Client: What is the target?

Consultant: An HTH LytTR-type domain-containing protein from Intestinibaculum porci, possibly just one domain of it. The site combines a strand, its neighbouring loops and a helix rich in aromatic side chains.

Client: The target sequence is: MMKIIDMNQMKEIKLEKHEIIYTESYLNTLHIYTAKAHYTIKGHLPAFCEQASLVRVHESYAINLRYLYDFDNHDVFLLNYDVRLPIGITYRTTFQDAYKHYFEE

The starting nanobody, numbered sequentially rather than by an antibody scheme, is: QVQLQESGGGLVQAGGSLRLSCKASGITLSRFTTTWYRQAPGKERELVALIIIGGVTYTVDSVKGRFTISRDNVQNTVYLEMNNLKPEDTAVYYCNASKLLRGLQYWGQGTQVTVSS

How do they meet?

Consultant: Every structure and binding outcome here is computed, not measured. The binder's CDR2 lies along target Arg66 to Tyr69, CDR1 reaches target Tyr99 and Phe103, and CDR3 covers the area around target Asp70. Each trial alters the parent, meaning the best design so far.

Client: Is binding gained or reduced with Ser30Met/Leu100Met? Binder Ser30 rests on target Phe103, and Leu100 grazes target Asp70 and Tyr81.

Consultant: Gained, by prediction, so this becomes the parent. Met30 keeps the Phe103 contact and Met100 settles against Tyr81, although binder Arg31 loosens from target Tyr99. Flexible methionine plausibly suits these aromatic rings, but neither substitution is isolated.

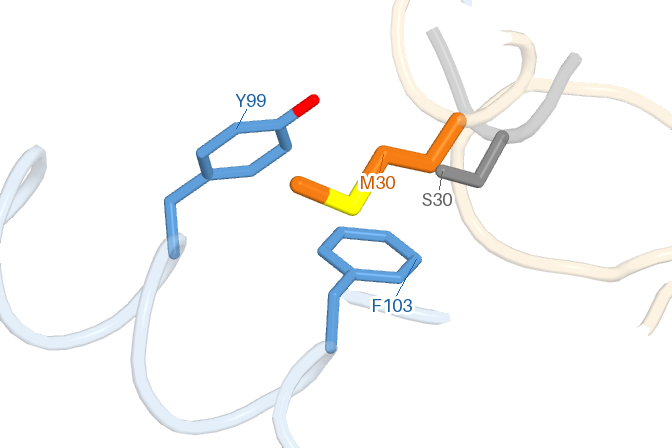
Ser30Met near target Tyr99 and Phe103, with the old side chain gray, the new one orange and target residues blue. Here and below, any dashes link polar atoms that lie close in one sampled model; the text goes by what most predictions agree on, which may be fewer bonds.

Client: Is binding preserved in Met30Ile/Gly54Met/Met100Tyr? The methionines touch target Phe103 and Tyr81, while Gly54's backbone hydrogen-bonds to target Leu68 and Tyr102.

Consultant: No, predicted binding drops sharply, and no reliable pose emerges. A side chain at binder position 54 may disturb that close backbone approach, though the other substitutions could also matter.

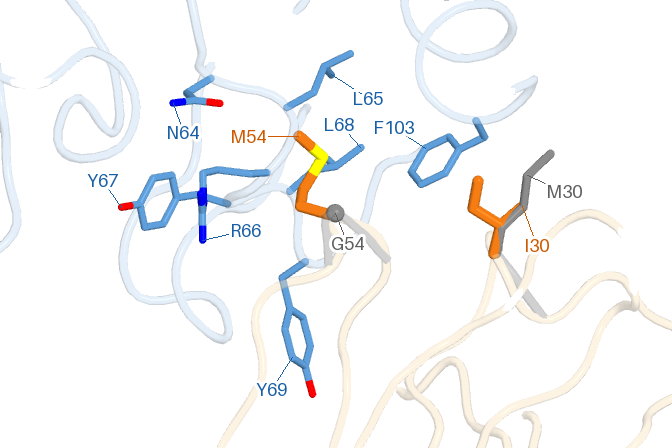
Gly54Met and Met30Ile overlaid on the parent's pose, near target Arg66, Leu68 and Phe103.

Client: Before I order Ile52Phe/Gly54Tyr, does it hurt binding? Ile52 lies against target Tyr67 and Tyr69, beside Gly54's hydrogen bonds.

Consultant: Yes, predicted binding suffers badly, and the binder cannot be placed with confidence. Two added rings may crowd a loop already close to the target.

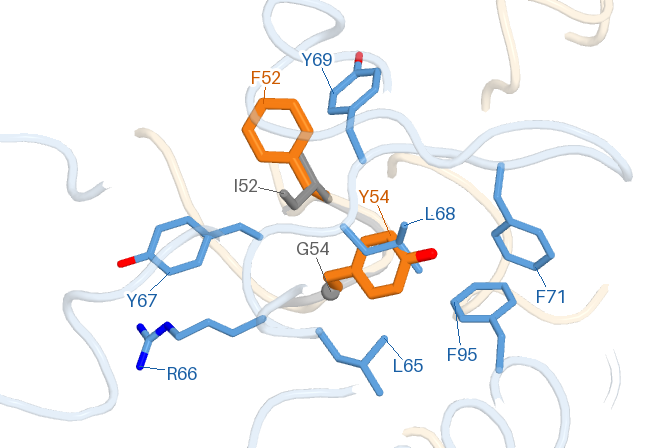
Gly54Tyr and Ile52Phe overlaid on the parent's pose, near target Tyr67, Leu68 and Tyr69.

Client: How would Arg31Val/Ile52Asn/Ile53Val change engagement? Arg31 brushes target Tyr99, Ile52 meets the tyrosine pair, and Ile53 touches target Leu68, Tyr69, Asp70, Tyr99 and Phe103.

Consultant: It greatly weakens modelled engagement, leaving the pose uncertain. Polar asparagine and shorter valine probably give up hydrophobic packing at the centre of the site.

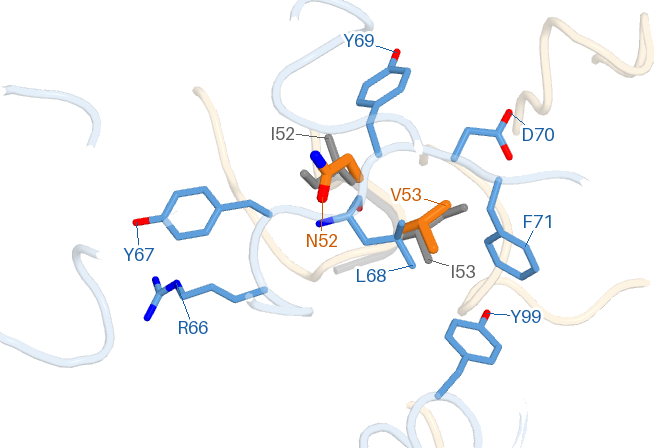
Ile53Val and Ile52Asn overlaid on the parent's pose, near target Tyr67, Tyr69 and Tyr99.

Client: Is Thr33Val/Ile52Val/Ile53Trp harmful or helpful? All three original residues contact target Tyr69.

Consultant: Very harmful, the predictions say, with no dependable complex. Tryptophan may be too large for Ile53's space, while valine shortens the reach of position 52.

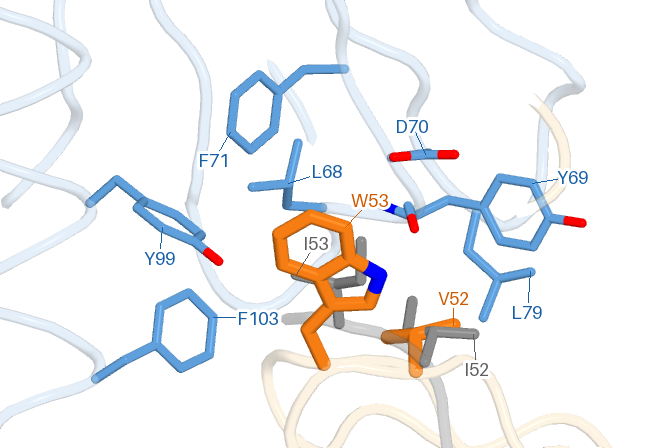
Ile53Trp and Ile52Val near target Leu68, Tyr69 and Phe103.

Client: Does Met30Ser/Gly54Ala gain or lose binding? It alters the contact with target Phe103 and the glycine bonded to target Leu68 and Tyr102.

Consultant: It loses heavily in the model, which finds no convincing pose. The starting design docks with Ser30, so I suspect alanine. Even a methyl group can exclude backbone shapes open to glycine.

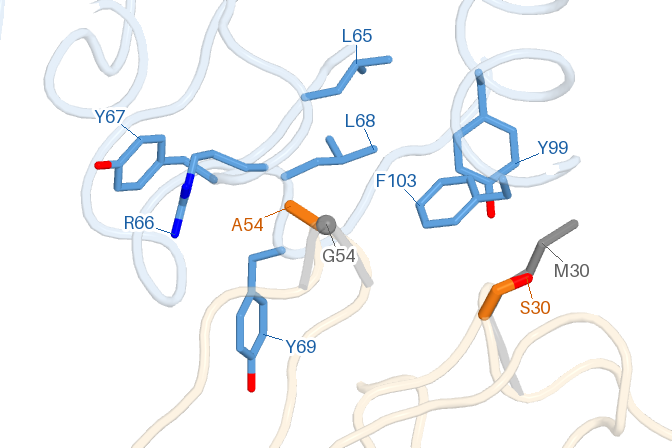
Gly54Ala and Met30Ser overlaid on the parent's pose, near target Leu68 and Phe103.

Client: Does binding survive Ile53Lys/Leu101Phe? Ile53 sits between the target's strand and helix, and Leu101 touches target Asp70, Phe71, Phe77 and Tyr81.

Consultant: No, it is predicted to fall steeply, and the placement is unreliable. Burying lysine's charge in mostly hydrophobic surroundings could be costly, and phenylalanine might fit poorly too.

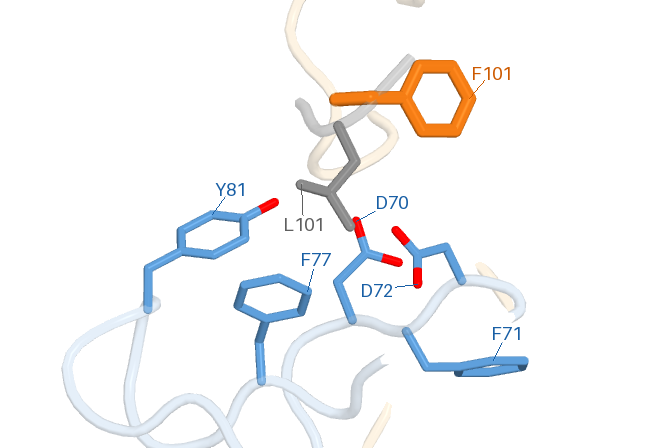
Leu101Phe overlaid on the parent's pose, near target Phe71, Phe77 and Tyr81.

Client: Would ordering Gly54Ala/Gly55Tyr/Leu101Ser cost me binding? Besides Gly54's hydrogen bonds and Leu101's aromatic neighbours, it involves Gly55, which skims target Arg66.

Consultant: Yes, a large loss is expected, with no settled pose. Replacing consecutive glycines may strain the CDR2 turn; serine's share is unknown.

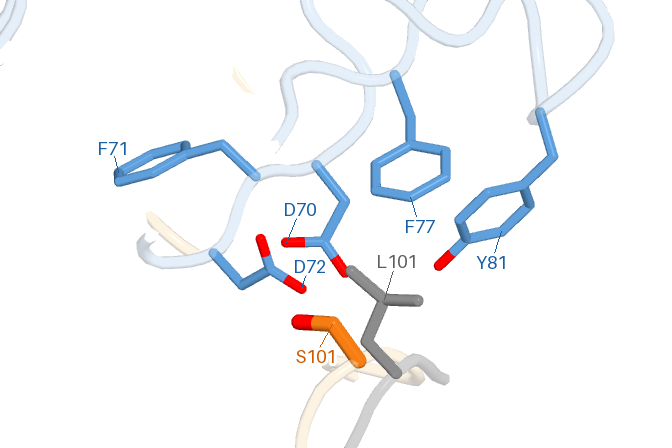
Leu101Ser overlaid on the parent's pose, near target Asp70, Phe71 and Tyr81.

Client: What does Arg31Ser/Ile53Phe/Lys99His do to engagement? Arg31 grazes target Tyr99, Ile53 is central, and Lys99 forms a salt bridge with target Asp70.

Consultant: Computed engagement is far weaker, and the docking is doubtful. Mostly neutral histidine is a poor partner for aspartate, and phenylalanine may crowd the centre.

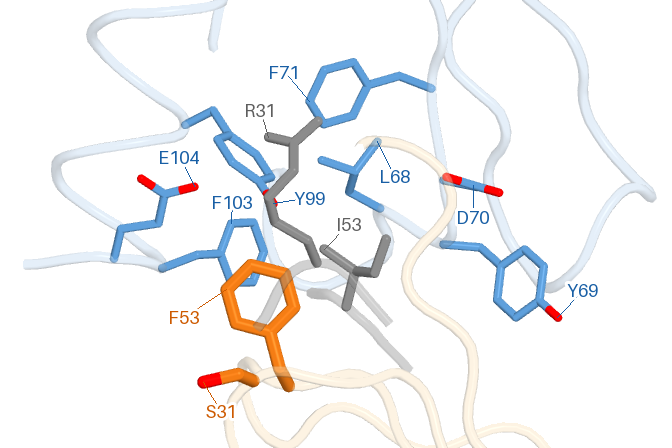
Ile53Phe and Arg31Ser near target Tyr69, Tyr99 and Phe103.

Client: Does Ile52Val/Val56Thr/Leu101Phe help or harm? Ile52 and Leu101 lie on the target's aromatics. Val56 touches target Arg66 and Tyr67, with a backbone hydrogen bond to Arg66.

Consultant: It harms predicted binding severely, and no trustworthy arrangement appears. Ile52Val and Leu101Phe both recur from earlier losses, always with other substitutions, so the cause stays unresolved.

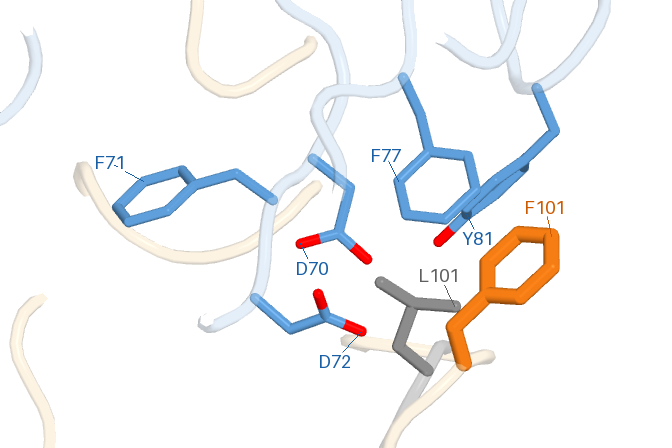
Leu101Phe near target Phe71, Phe77 and Tyr81.

Client: Is binding gained or reduced with Arg31Lys/Gly54Ile? Arg31 has only a slight contact with target Tyr99, while Gly54 bonds to Leu68 and Tyr102.

Consultant: Much reduced in the prediction, without a credible pose. Lysine keeps the charge at a marginal position, making bulky, branched isoleucine the likelier problem.

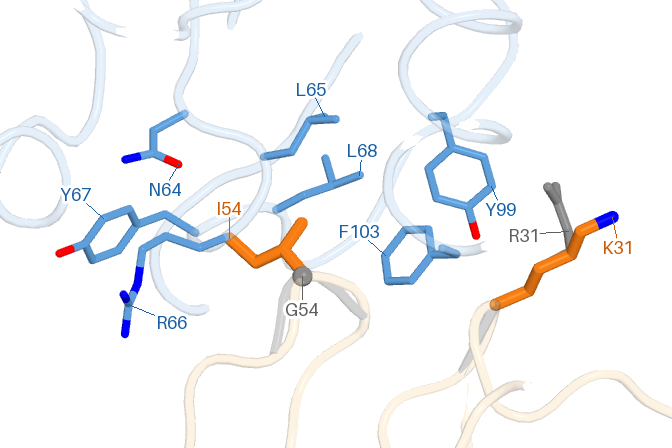
Gly54Ile and Arg31Lys overlaid on the parent's pose, near target Arg66, Leu68 and Tyr99.

Client: Is binding preserved in Gly54Tyr/Gly55Arg/Met100Leu? The glycines run alongside target Arg66 and Leu68, and Met100 touches target Tyr81.

Consultant: No, modelled binding is far poorer and the pose unresolved. Leu100 is the starting residue, so suspicion falls on the turn, where arginine also brings like charge near Arg66.

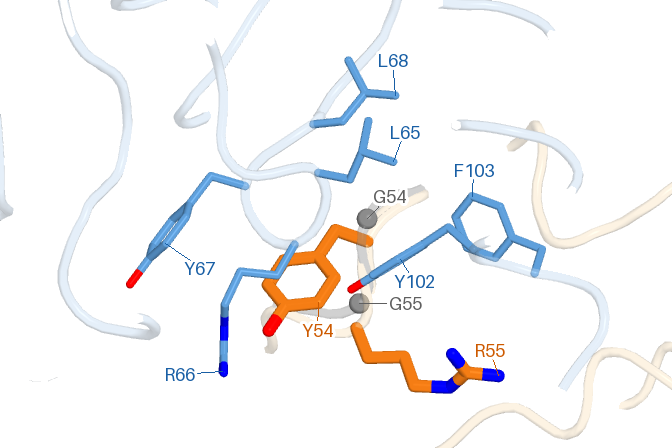
Gly54Tyr and Gly55Arg overlaid on the parent's pose, near target Arg66, Leu68 and Tyr102.

Client: Before I order Ile52Leu/Gly54Lys/Ser98Lys, does it hurt binding? Ile52 touches target Tyr67 and Tyr69, Gly54 makes its backbone bonds, and Ser98 has no steady partner.

Consultant: No, it is predicted to help greatly, and it becomes the parent. The pose shifts. Leu52 keeps both tyrosines and adds target Leu79. Lys54 lies against target Arg66, Tyr102 and Phe103, hydrogen-bonding to Tyr102's backbone, and Lys98 forms a salt bridge with target Asp70.

Binder Met100 moves from Tyr81 to Leu68 and Tyr69, and binder Leu50 gains target Asn80. Met30 leaves Phe103, and Ile53 leaves Tyr69. Position 54 can therefore take a side chain, perhaps because the binder sits differently, but credit belongs to the three substitutions together.

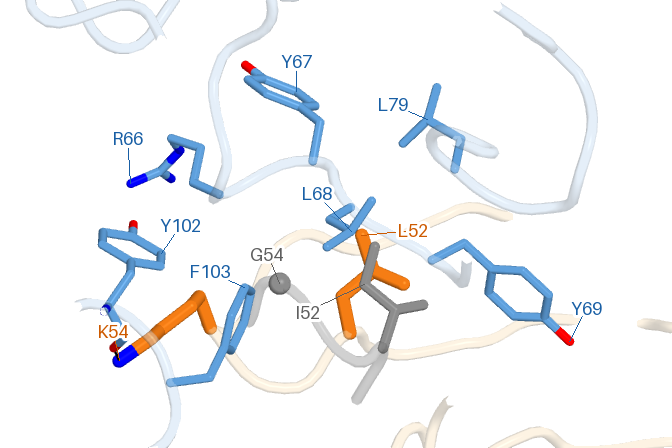
Ile52Leu and Gly54Lys near target Tyr67, Leu79, Tyr102 and Phe103.

Client: How would Leu50Gln/Lys54Leu change engagement? Leu50 touches target Tyr69 and Asn80, and Lys54 spans target Arg66, Tyr102 and Phe103.

Consultant: It weakens predicted engagement, so the parent stays. Gln50 keeps the same neighbours. Leu54 touches target Leu65, Arg66 and Phe103 but loses Tyr102, while binder Leu52 loses target Leu79. The missing hydrogen bond is a plausible cause, since leucine has no polar tip, though glutamine may contribute.

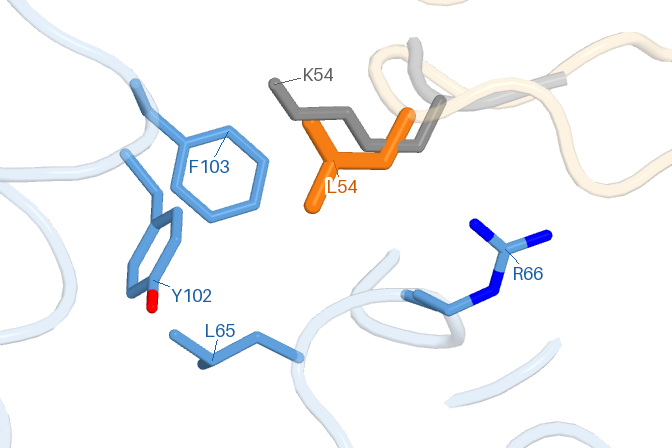
Lys54Leu near target Leu65, Arg66, Tyr102 and Phe103.

Client: Is Thr33Val/Val56Pro/Leu101Gly harmful or helpful? Thr33 touches target Tyr69, Val56 touches target Arg66 and Tyr67, and Leu101 contacts target Phe71 while its backbone bonds to Asp70.

Consultant: Helpful, according to the model, and all three carry forward. Val33 and Pro56 keep their partners, and Gly101 keeps the hydrogen bond while giving up Phe71. These contacts don't explain the gain. Valine may suit the tyrosine ring better, or proline may steady the loop.

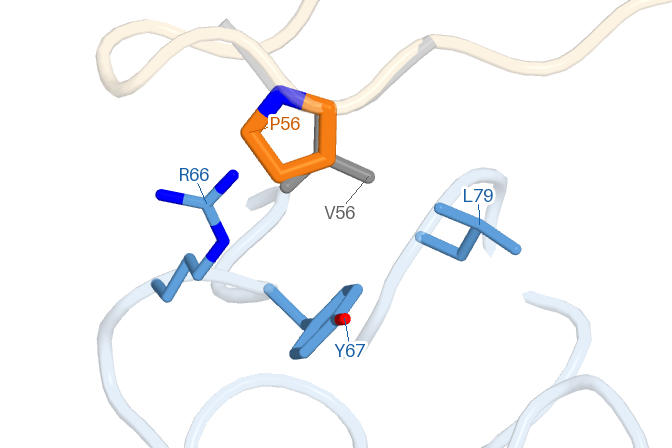
Val56Pro near target Arg66, Tyr67 and Leu79.

Client: Does Leu52Gln/Tyr58Trp/Lys98Glu gain or lose binding? Leu52 covers target Tyr67, Leu68, Tyr69 and Leu79, Tyr58 touches Leu79 and Asn80, and Lys98 meets Tyr69 and pairs with Asp70.

Consultant: The predicted loss is large, with no secure pose. Glutamate would probably repel Asp70, and glutamine puts a polar group on a hydrophobic patch. Tryptophan's effect cannot be separated.

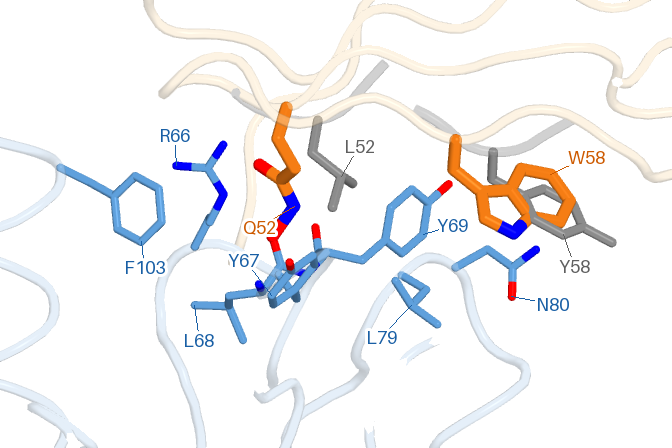
Leu52Gln and Tyr58Trp near target Tyr67, Tyr69, Leu79 and Asn80.

Client: Is binding preserved in Pro56Arg/Tyr58Ile? Pro56 rests on target Arg66 and Tyr67, and Tyr58 on target Leu79 and Asn80.

Consultant: No, predicted binding is much reduced. Arg56 keeps only Tyr67, Ile58 keeps only Leu79, and binder Lys54 also loses Arg66. Charge repulsion near Arg66 and isoleucine's shorter reach could both contribute.

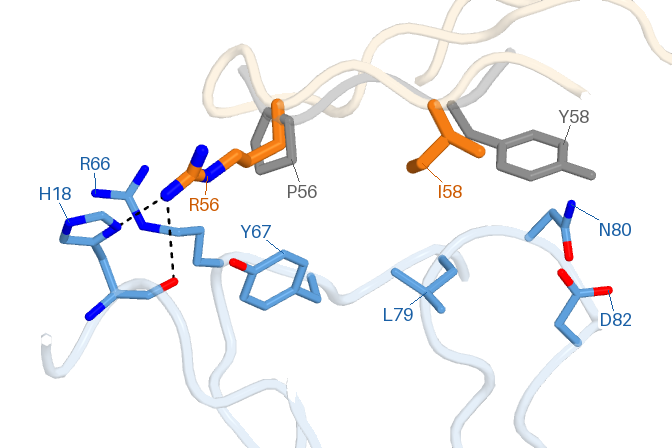
Pro56Arg and Tyr58Ile near target Arg66, Tyr67, Leu79 and Asn80.

Client: Which design comes out best overall?

Consultant: The one carrying Ser30Met/Thr33Val/Ile52Leu/Gly54Lys/Val56Pro/Ser98Lys/Leu100Met/Leu101Gly. It is predicted to bind far better than the start, with a confidently modelled interface.

Its sequence is: QVQLQESGGGLVQAGGSLRLSCKASGITLMRFVTTWYRQAPGKERELVALILIKGPTYTVDSVKGRFTISRDNVQNTVYLEMNNLKPEDTAVYYCNAKKMGRGLQYWGQGTQVTVSS

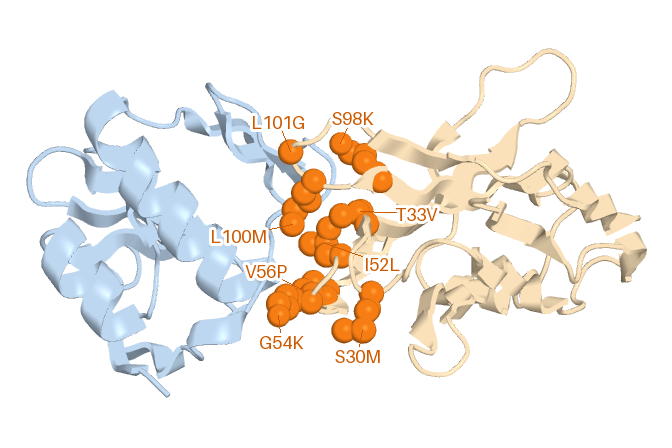
The whole final complex, with the target pale blue, the binder pale orange and side chains that differ from the start as orange spheres.

Client: So what does this target want from a binder?

Consultant: The predictions favor aliphatic side chains over target Tyr67, Leu68, Tyr69 and Leu79, supplied by binder Val33, Leu50 and Leu52. Binder Ile53 meets target Phe103, and flexible Met100 now stretches from the Leu68 to Phe71 segment across to target Tyr99 and Phe103. At the edge, they favor compact Pro56 by target Arg66 and Tyr58's ring over target Leu79 and Asn80.

They also favor polar anchors: binder Lys54 bonding to target Tyr102's backbone, and binder Lys98 pairing with target Asp70, which Gly101's backbone also holds.

They argue against polar or aromatic residues at binder position 52, replacing Ile53 or Gly55, arginine at 56 and negative charge at 98. At 54, only lysine appears in an improvement over glycine. Every trial combines substitutions, so these preferences remain inferences.